# Fitting a helical minibinder to a surface of mixed charge

Opposite charges sitting side by side make an awkward surface to bind, because a side chain that attracts one may repel its neighbour. This site on a multi-ubiquitin domain-containing protein from Bradyrhizobium posed that problem, with lysines and glutamates scattered among threonines, prolines and small hydrophobic patches.

The target sequence was: MSEAGKIDVKVRYPEDDDKLHDHKVHRDETLGSFKSRVLVAFGLTEGVDEKGELITFGLFHEHKALKEPETLGSVAGDADELHLKLERQRHYFFYKKHEIRSATPTATGARIKAMIKAVDPDFDLSHTLIEEGHGHGEDKVIEDGQIVSLKVDSAHPVKHFFSKPPTNFGAR

The starting design, a 64-residue minibinder, was: QFFQFTESQREFYYQQIIELLKQMGFSPEDIEQAKEEMDYFTVAELVMLYMELEAEVEKRRAAQ

Folding the sequences together gives this model.
């Protein structure tokens, strides 16, 4: 049973043996505010870890990421109980066999090339960066000024890059 | 390094990012799309995105 104006929210954290925490939450509390309290309850923090990788956490409802400014009441509607998943989010990509961690959630194509060269000194910065397609998807050219998300979670598969020599003309 | 980010910082960094996008010449349409995407960002991600964009704006200014 819930108190007036409150919702019972059960948060599961799969990365720590599916531990479950119960919370009573006002309907007008935002998802971002609630998540901050959840992280304290699980003993978790967001930020750049000892390996230089940005680690964050997202709340999911029925396999969909939740918007941070939304309220618990908006997500619950008329329900007085919610089940949410807390998911750890990494920020990294692959170039060949190299797993390359990022301290930032995004990077430009030029920055990605620089990160690759730091682990593969033979990498040619003048080459065209290509993001491998997933499944039947096509490969994508990544321009030096293009901003690319590096977030990895259940809704964002890890990106794989490779490179090719630049074209001789018309690359604009 | 692990840092504790608060929700009170969210609005500040959200607005700073939008201003940086304007300075970088993004269209109003692209900025509206970025706002929608940023609603899914954690405070930590917003702080890190801000730092990346601030550095890029500084780099562009220094190159002029």

All the structures and binding outcomes described here were computed, and none was measured. Each variant was built on the best design up to that point, the current lead, and compared with it.

## The turn into helix 3

A44V, early in the binder's helix 3, raised computed binding and became the current lead. Alanine and valine both only grazed target E46, but the neighbouring binder E45 gained a hydrogen bond to target T56. Valine's extra bulk may have adjusted how the helix sat, though its own contacts explained little.

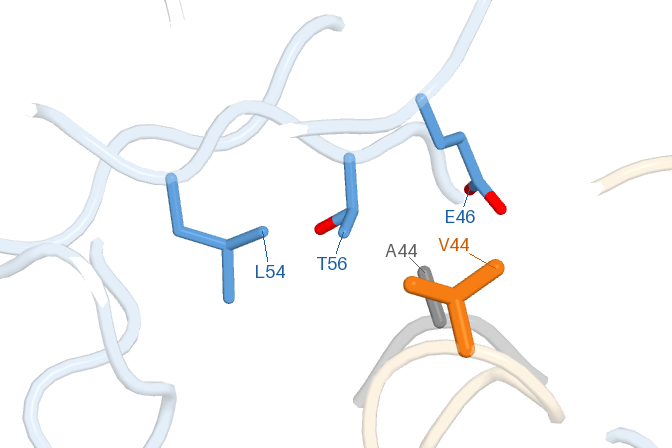
A44V beside target E46, L54 and T56, with the old side chain in gray, the new one in orange and target residues in blue. These views use one predicted model apiece and draw its polar contacts as dashes; the description keeps to bonds found in a majority of the models.

With T42S, in the loop before that helix, the modelled interface improved, and the serine was kept. Threonine had rested against target E46, whereas serine lightly brushed target K35, E46, T56 and E68. Binder R10 gained a salt bridge to target E68, although binder F41 left target T106 and the new hydrogen bond to target T56 disappeared. Removing a methyl group may have let the loop settle into a tight polar space.

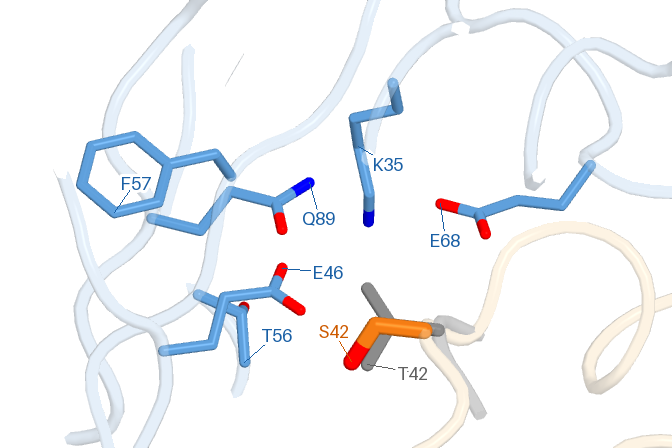
T42S among target K35, E46, T56, F57, E68 and Q89.

E45T, in helix 3, lowered computed binding and was dropped. Glutamate had lain against target T56 and P105, hydrogen-bonded to target H91 and formed a salt bridge with target K151. Threonine kept only the proline contact, probably because it lacked both the reach and the charge.

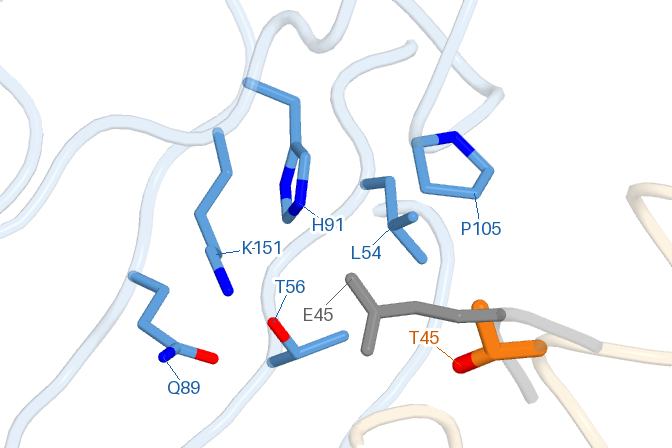
E45T with target L54, T56, Q89, H91, P105 and K151.

## Helix 2 and its flanking loops

The next variant combined F26S with E36N, and computed binding went down. The binder's loop residue F26 had covered target I147, while E36 in helix 2 had paired with target K67. Neither replacement held a steady contact. Losing the hydrophobic cover, the charge pair or both could have been responsible, and neither substitution was kept.

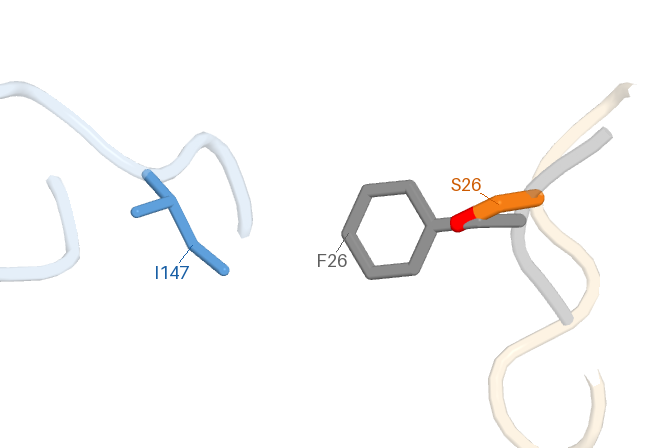
F26S near target I147.

Together, D39S at the end of helix 2 and F41M in the following loop left computed binding about level, so the current lead stood. Like aspartate, serine touched target K67 and P69 and made a backbone-to-backbone hydrogen bond with target E68, a bond that needs no particular side chain. Methionine traded phenylalanine's packing against target P105 for glancing contacts with target E68 and K151.

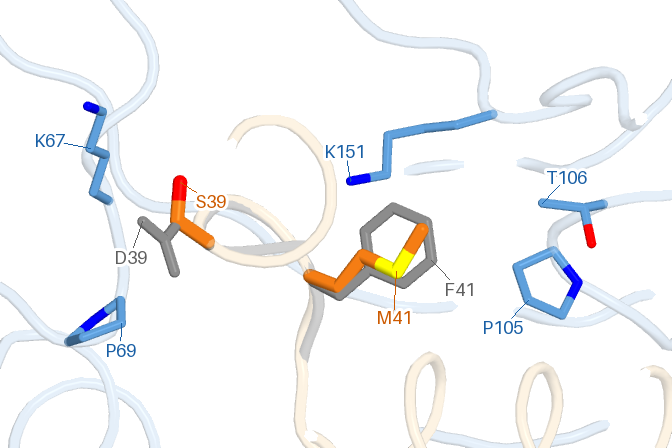
D39S and F41M with target K67, P69, P105, T106 and K151.

## Around target P105 and I147

When helix 3 received L49R and L53W, the modelled interface deteriorated sharply, and the pair was discarded. Arginine replaced leucine's packing against target T106 with a hydrogen bond, and both new side chains pressed against target I147, which binder L53 had only skimmed. Elsewhere, binder R10 lost its salt bridge to target E68, and binder E45 its hydrogen bond to target H91. The bulkier pair may have won local contacts by disturbing polar ones farther away.

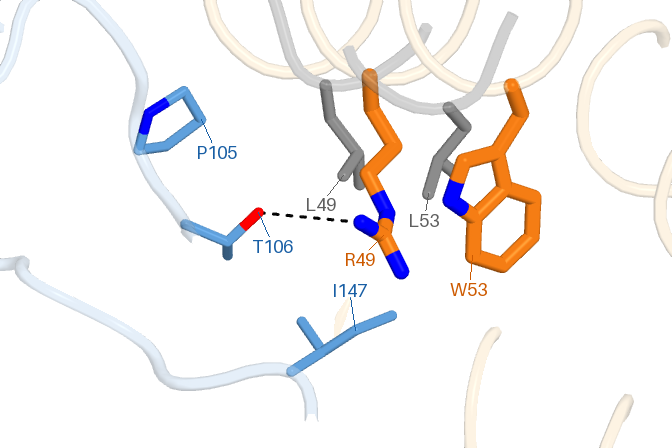
L49R and L53W beside target P105, T106 and I147.

F26L with F41I sent computed binding far down, so both loop phenylalanines stayed. Leucine met target G145 instead of I147, and isoleucine made only faint contact with target E68, P105 and K151. The binder shifted, and its helix 1 lost packing against target G32 and E68. One or both rings may have helped set its position.

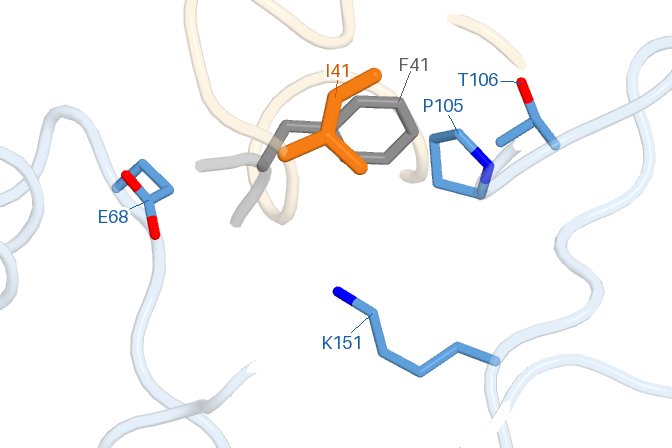
F41I with target E68, P105, T106 and K151.

## Helix 1 and the charge pairs

Computed binding fell with R10K in helix 1 and E36D in helix 2, and neither was retained. Both salt bridges survived, to target E68 and K67 respectively. However, lysine did not pack against target E68 as arginine had, and binder E45 lost its hydrogen bond to target H91. Side-chain length and shape seemed to matter even with the charges preserved.

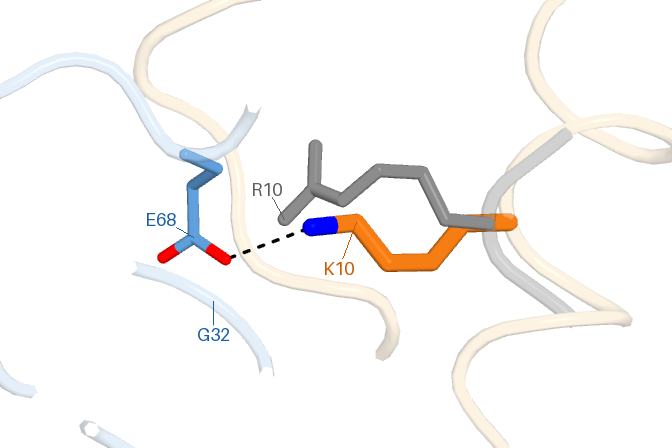
R10K near target G32 and E68.

After L21W, also in helix 1, the modelled interface deteriorated, leaving the current lead in place. Tryptophan settled against target I147, which leucine had scarcely reached, and binder E52 gained a salt bridge to target R111. These added contacts did not explain the decline.

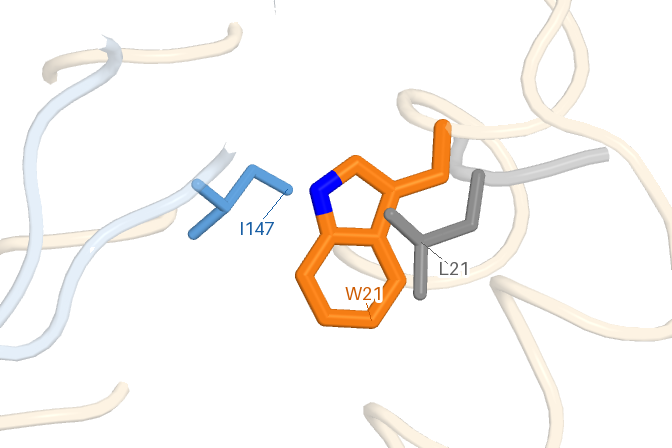
L21W beside target I147.

## The junction of helices 2 and 3

Pairing S42F with E45Q drove computed binding steeply down, and the variant was set aside. It could not be placed reliably on the target, so its contacts were unknown. A ring might have crowded the space around binder position 42, and neutral glutamine could not have kept the salt bridge to target K151, but the two effects were inseparable.

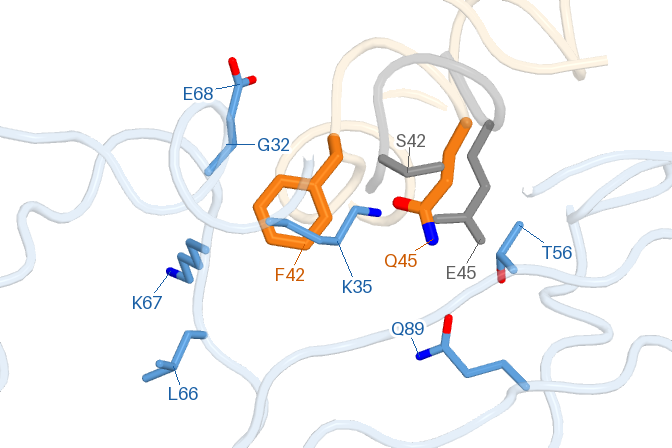
S42F and E45Q with target G32, K35, T56, L66, K67, E68 and Q89.

Y40D, at the end of helix 2, caused a large drop in computed binding and was not kept. Tyrosine had spread across target A65, L66 and K67, with a backbone hydrogen bond to target K151. The aspartate variant had no dependable bound arrangement. A short, charged side chain was probably a poor replacement for that broad aromatic surface.

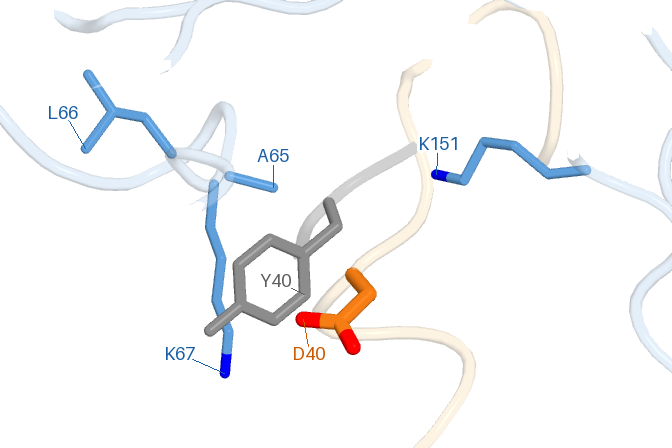
Y40D near target A65, L66, K67 and K151.

With E45Y in helix 3, the modelled interface deteriorated badly, so glutamate remained. Tyrosine contacted target L54, T56, H91 and P105 and even preserved the hydrogen bond to the histidine, but the salt bridge to target K151 was gone. Wider packing apparently could not make up for the missing charge or the added bulk.

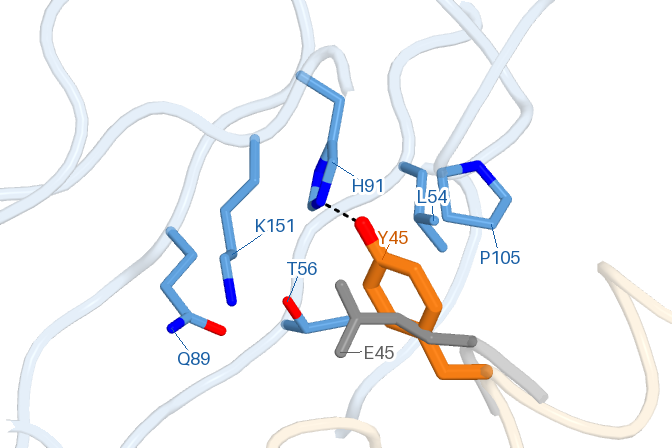
E45Y among target L54, T56, Q89, H91, P105 and K151.

D39L and F41Y came next, and computed binding went up, making this variant the current lead. Leucine kept aspartate's contacts with target K67 and P69 and the backbone bond to target E68. Tyrosine lay against target P105, as phenylalanine had. These unchanged contacts did not account for the gain. Removing an acid near target E68 while keeping a ring at binder position 41 may have helped, though neither substitution was tested alone.

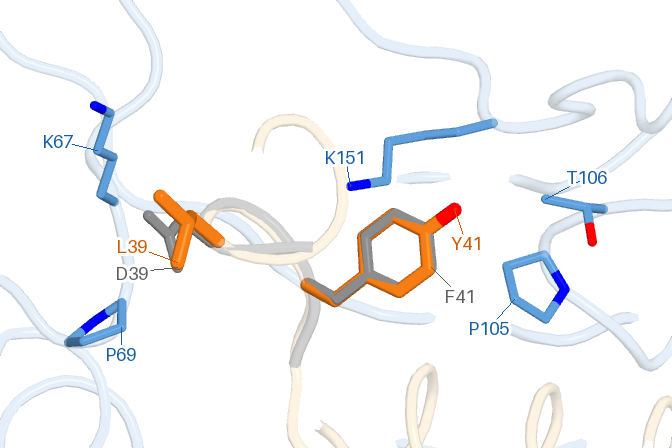
D39L and F41Y with target K67, P69, P105, T106 and K151.

E45W cut computed binding severely and was dropped. Tryptophan leaned on target L54 and P105 but made neither of glutamate's polar links, to target H91 and K151. The binder moved, and its E7 lost contact with target G32 and S33. As with tyrosine, a large neutral ring seemed ill suited to this position.

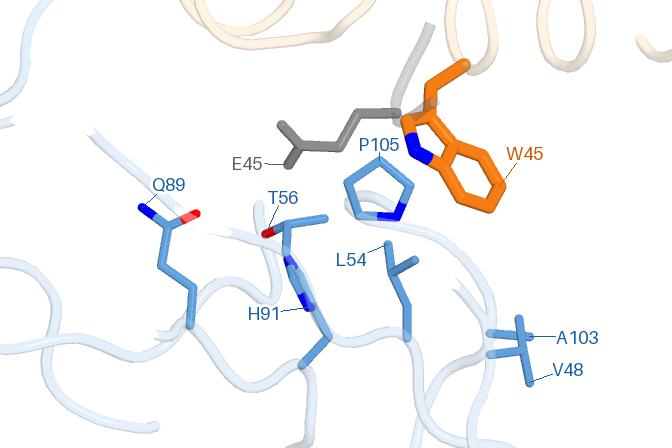
E45W among target V48, L54, T56, Q89, H91, A103 and P105.

The loop substitution S42I brought a steep fall in computed binding, so serine stayed. Its light contacts with target K35, E46, T56 and E68 gave way to a complex too uncertain to interpret. Since threonine had also fared less well than serine, this polar space probably had little room for a branched, hydrophobic side chain.

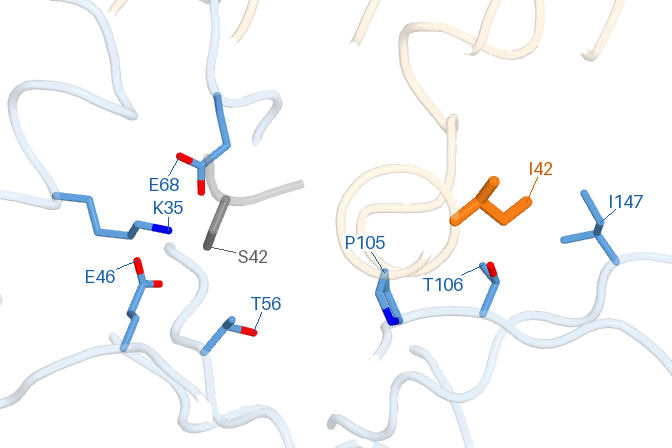
S42I laid onto the earlier design's pose, with target K35, E46, T56, E68, P105, T106 and I147.

With E45D and L49M in helix 3, the modelled interface improved, and both were carried forward. Aspartate kept the salt bridge to target K151 and the packing against target T56 and P105, but gave up the hydrogen bond to target H91. Methionine spanned target P105 and T106, where leucine in the current lead had rested only on the proline. Binder Y41 and M48 gained contacts with target K151 and T104 respectively, while binder R10 lost its salt bridge. A shorter acid and a flexible neighbour may have let the helix sit more snugly, though either could have driven the gain.

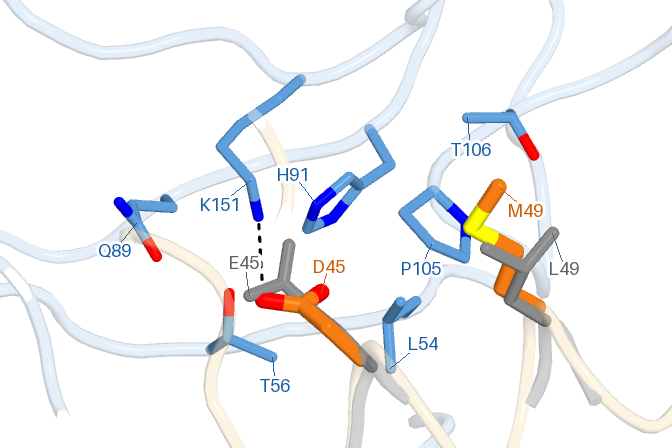
E45D and L49M with target L54, T56, Q89, H91, P105, T106 and K151.

## The whole interface

That variant was the best overall, carrying D39L, F41Y, T42S, A44V, E45D and L49M. Its computed binding was far above the starting design's, and its interface was predicted with confidence.

Its sequence was: QFFQFTESQREFYYQQIIELLKQMGFSPEDIEQAKEEMLYYSVVDLVMMYMELEAEVEKRRAAQ

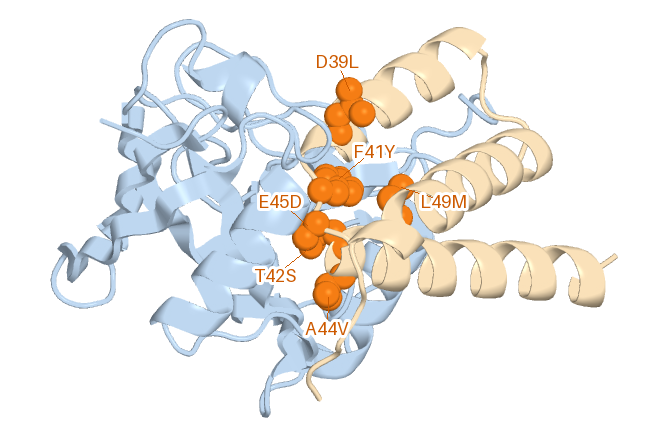
The final complex, with the target in pale blue, the binder in pale orange and side chains that differ from the start as orange spheres.

The predictions favored a binder anchored where helix 2 turned into helix 3. That meant tyrosine at position 40 across target A65, L66 and K67, a small polar serine at 42, and an acid at 45 facing target K151. Every variant that removed this acid lost computed binding, whereas the hydrogen bond to target H91 appeared dispensable. Valine was preferred to alanine at binder position 44.

Paired substitutions gave more tentative support to binder leucine at 39, aromatic rings at 26 and 41 against target I147 and P105, methionine at 49, and the long charged R10 and E36 opposite target E68 and K67. In the final model, binder Q1 and F3 also made backbone hydrogen bonds with target V48 and E46, though no substitution probed them.

The predictions disfavored bulk at binder position 42, neutral residues and especially large rings at 45, and aspartate at 40. Variants that laid tryptophan against target I147 also lost computed binding, so extra contact was a poorer guide than matching size and charge at the junction of the helices.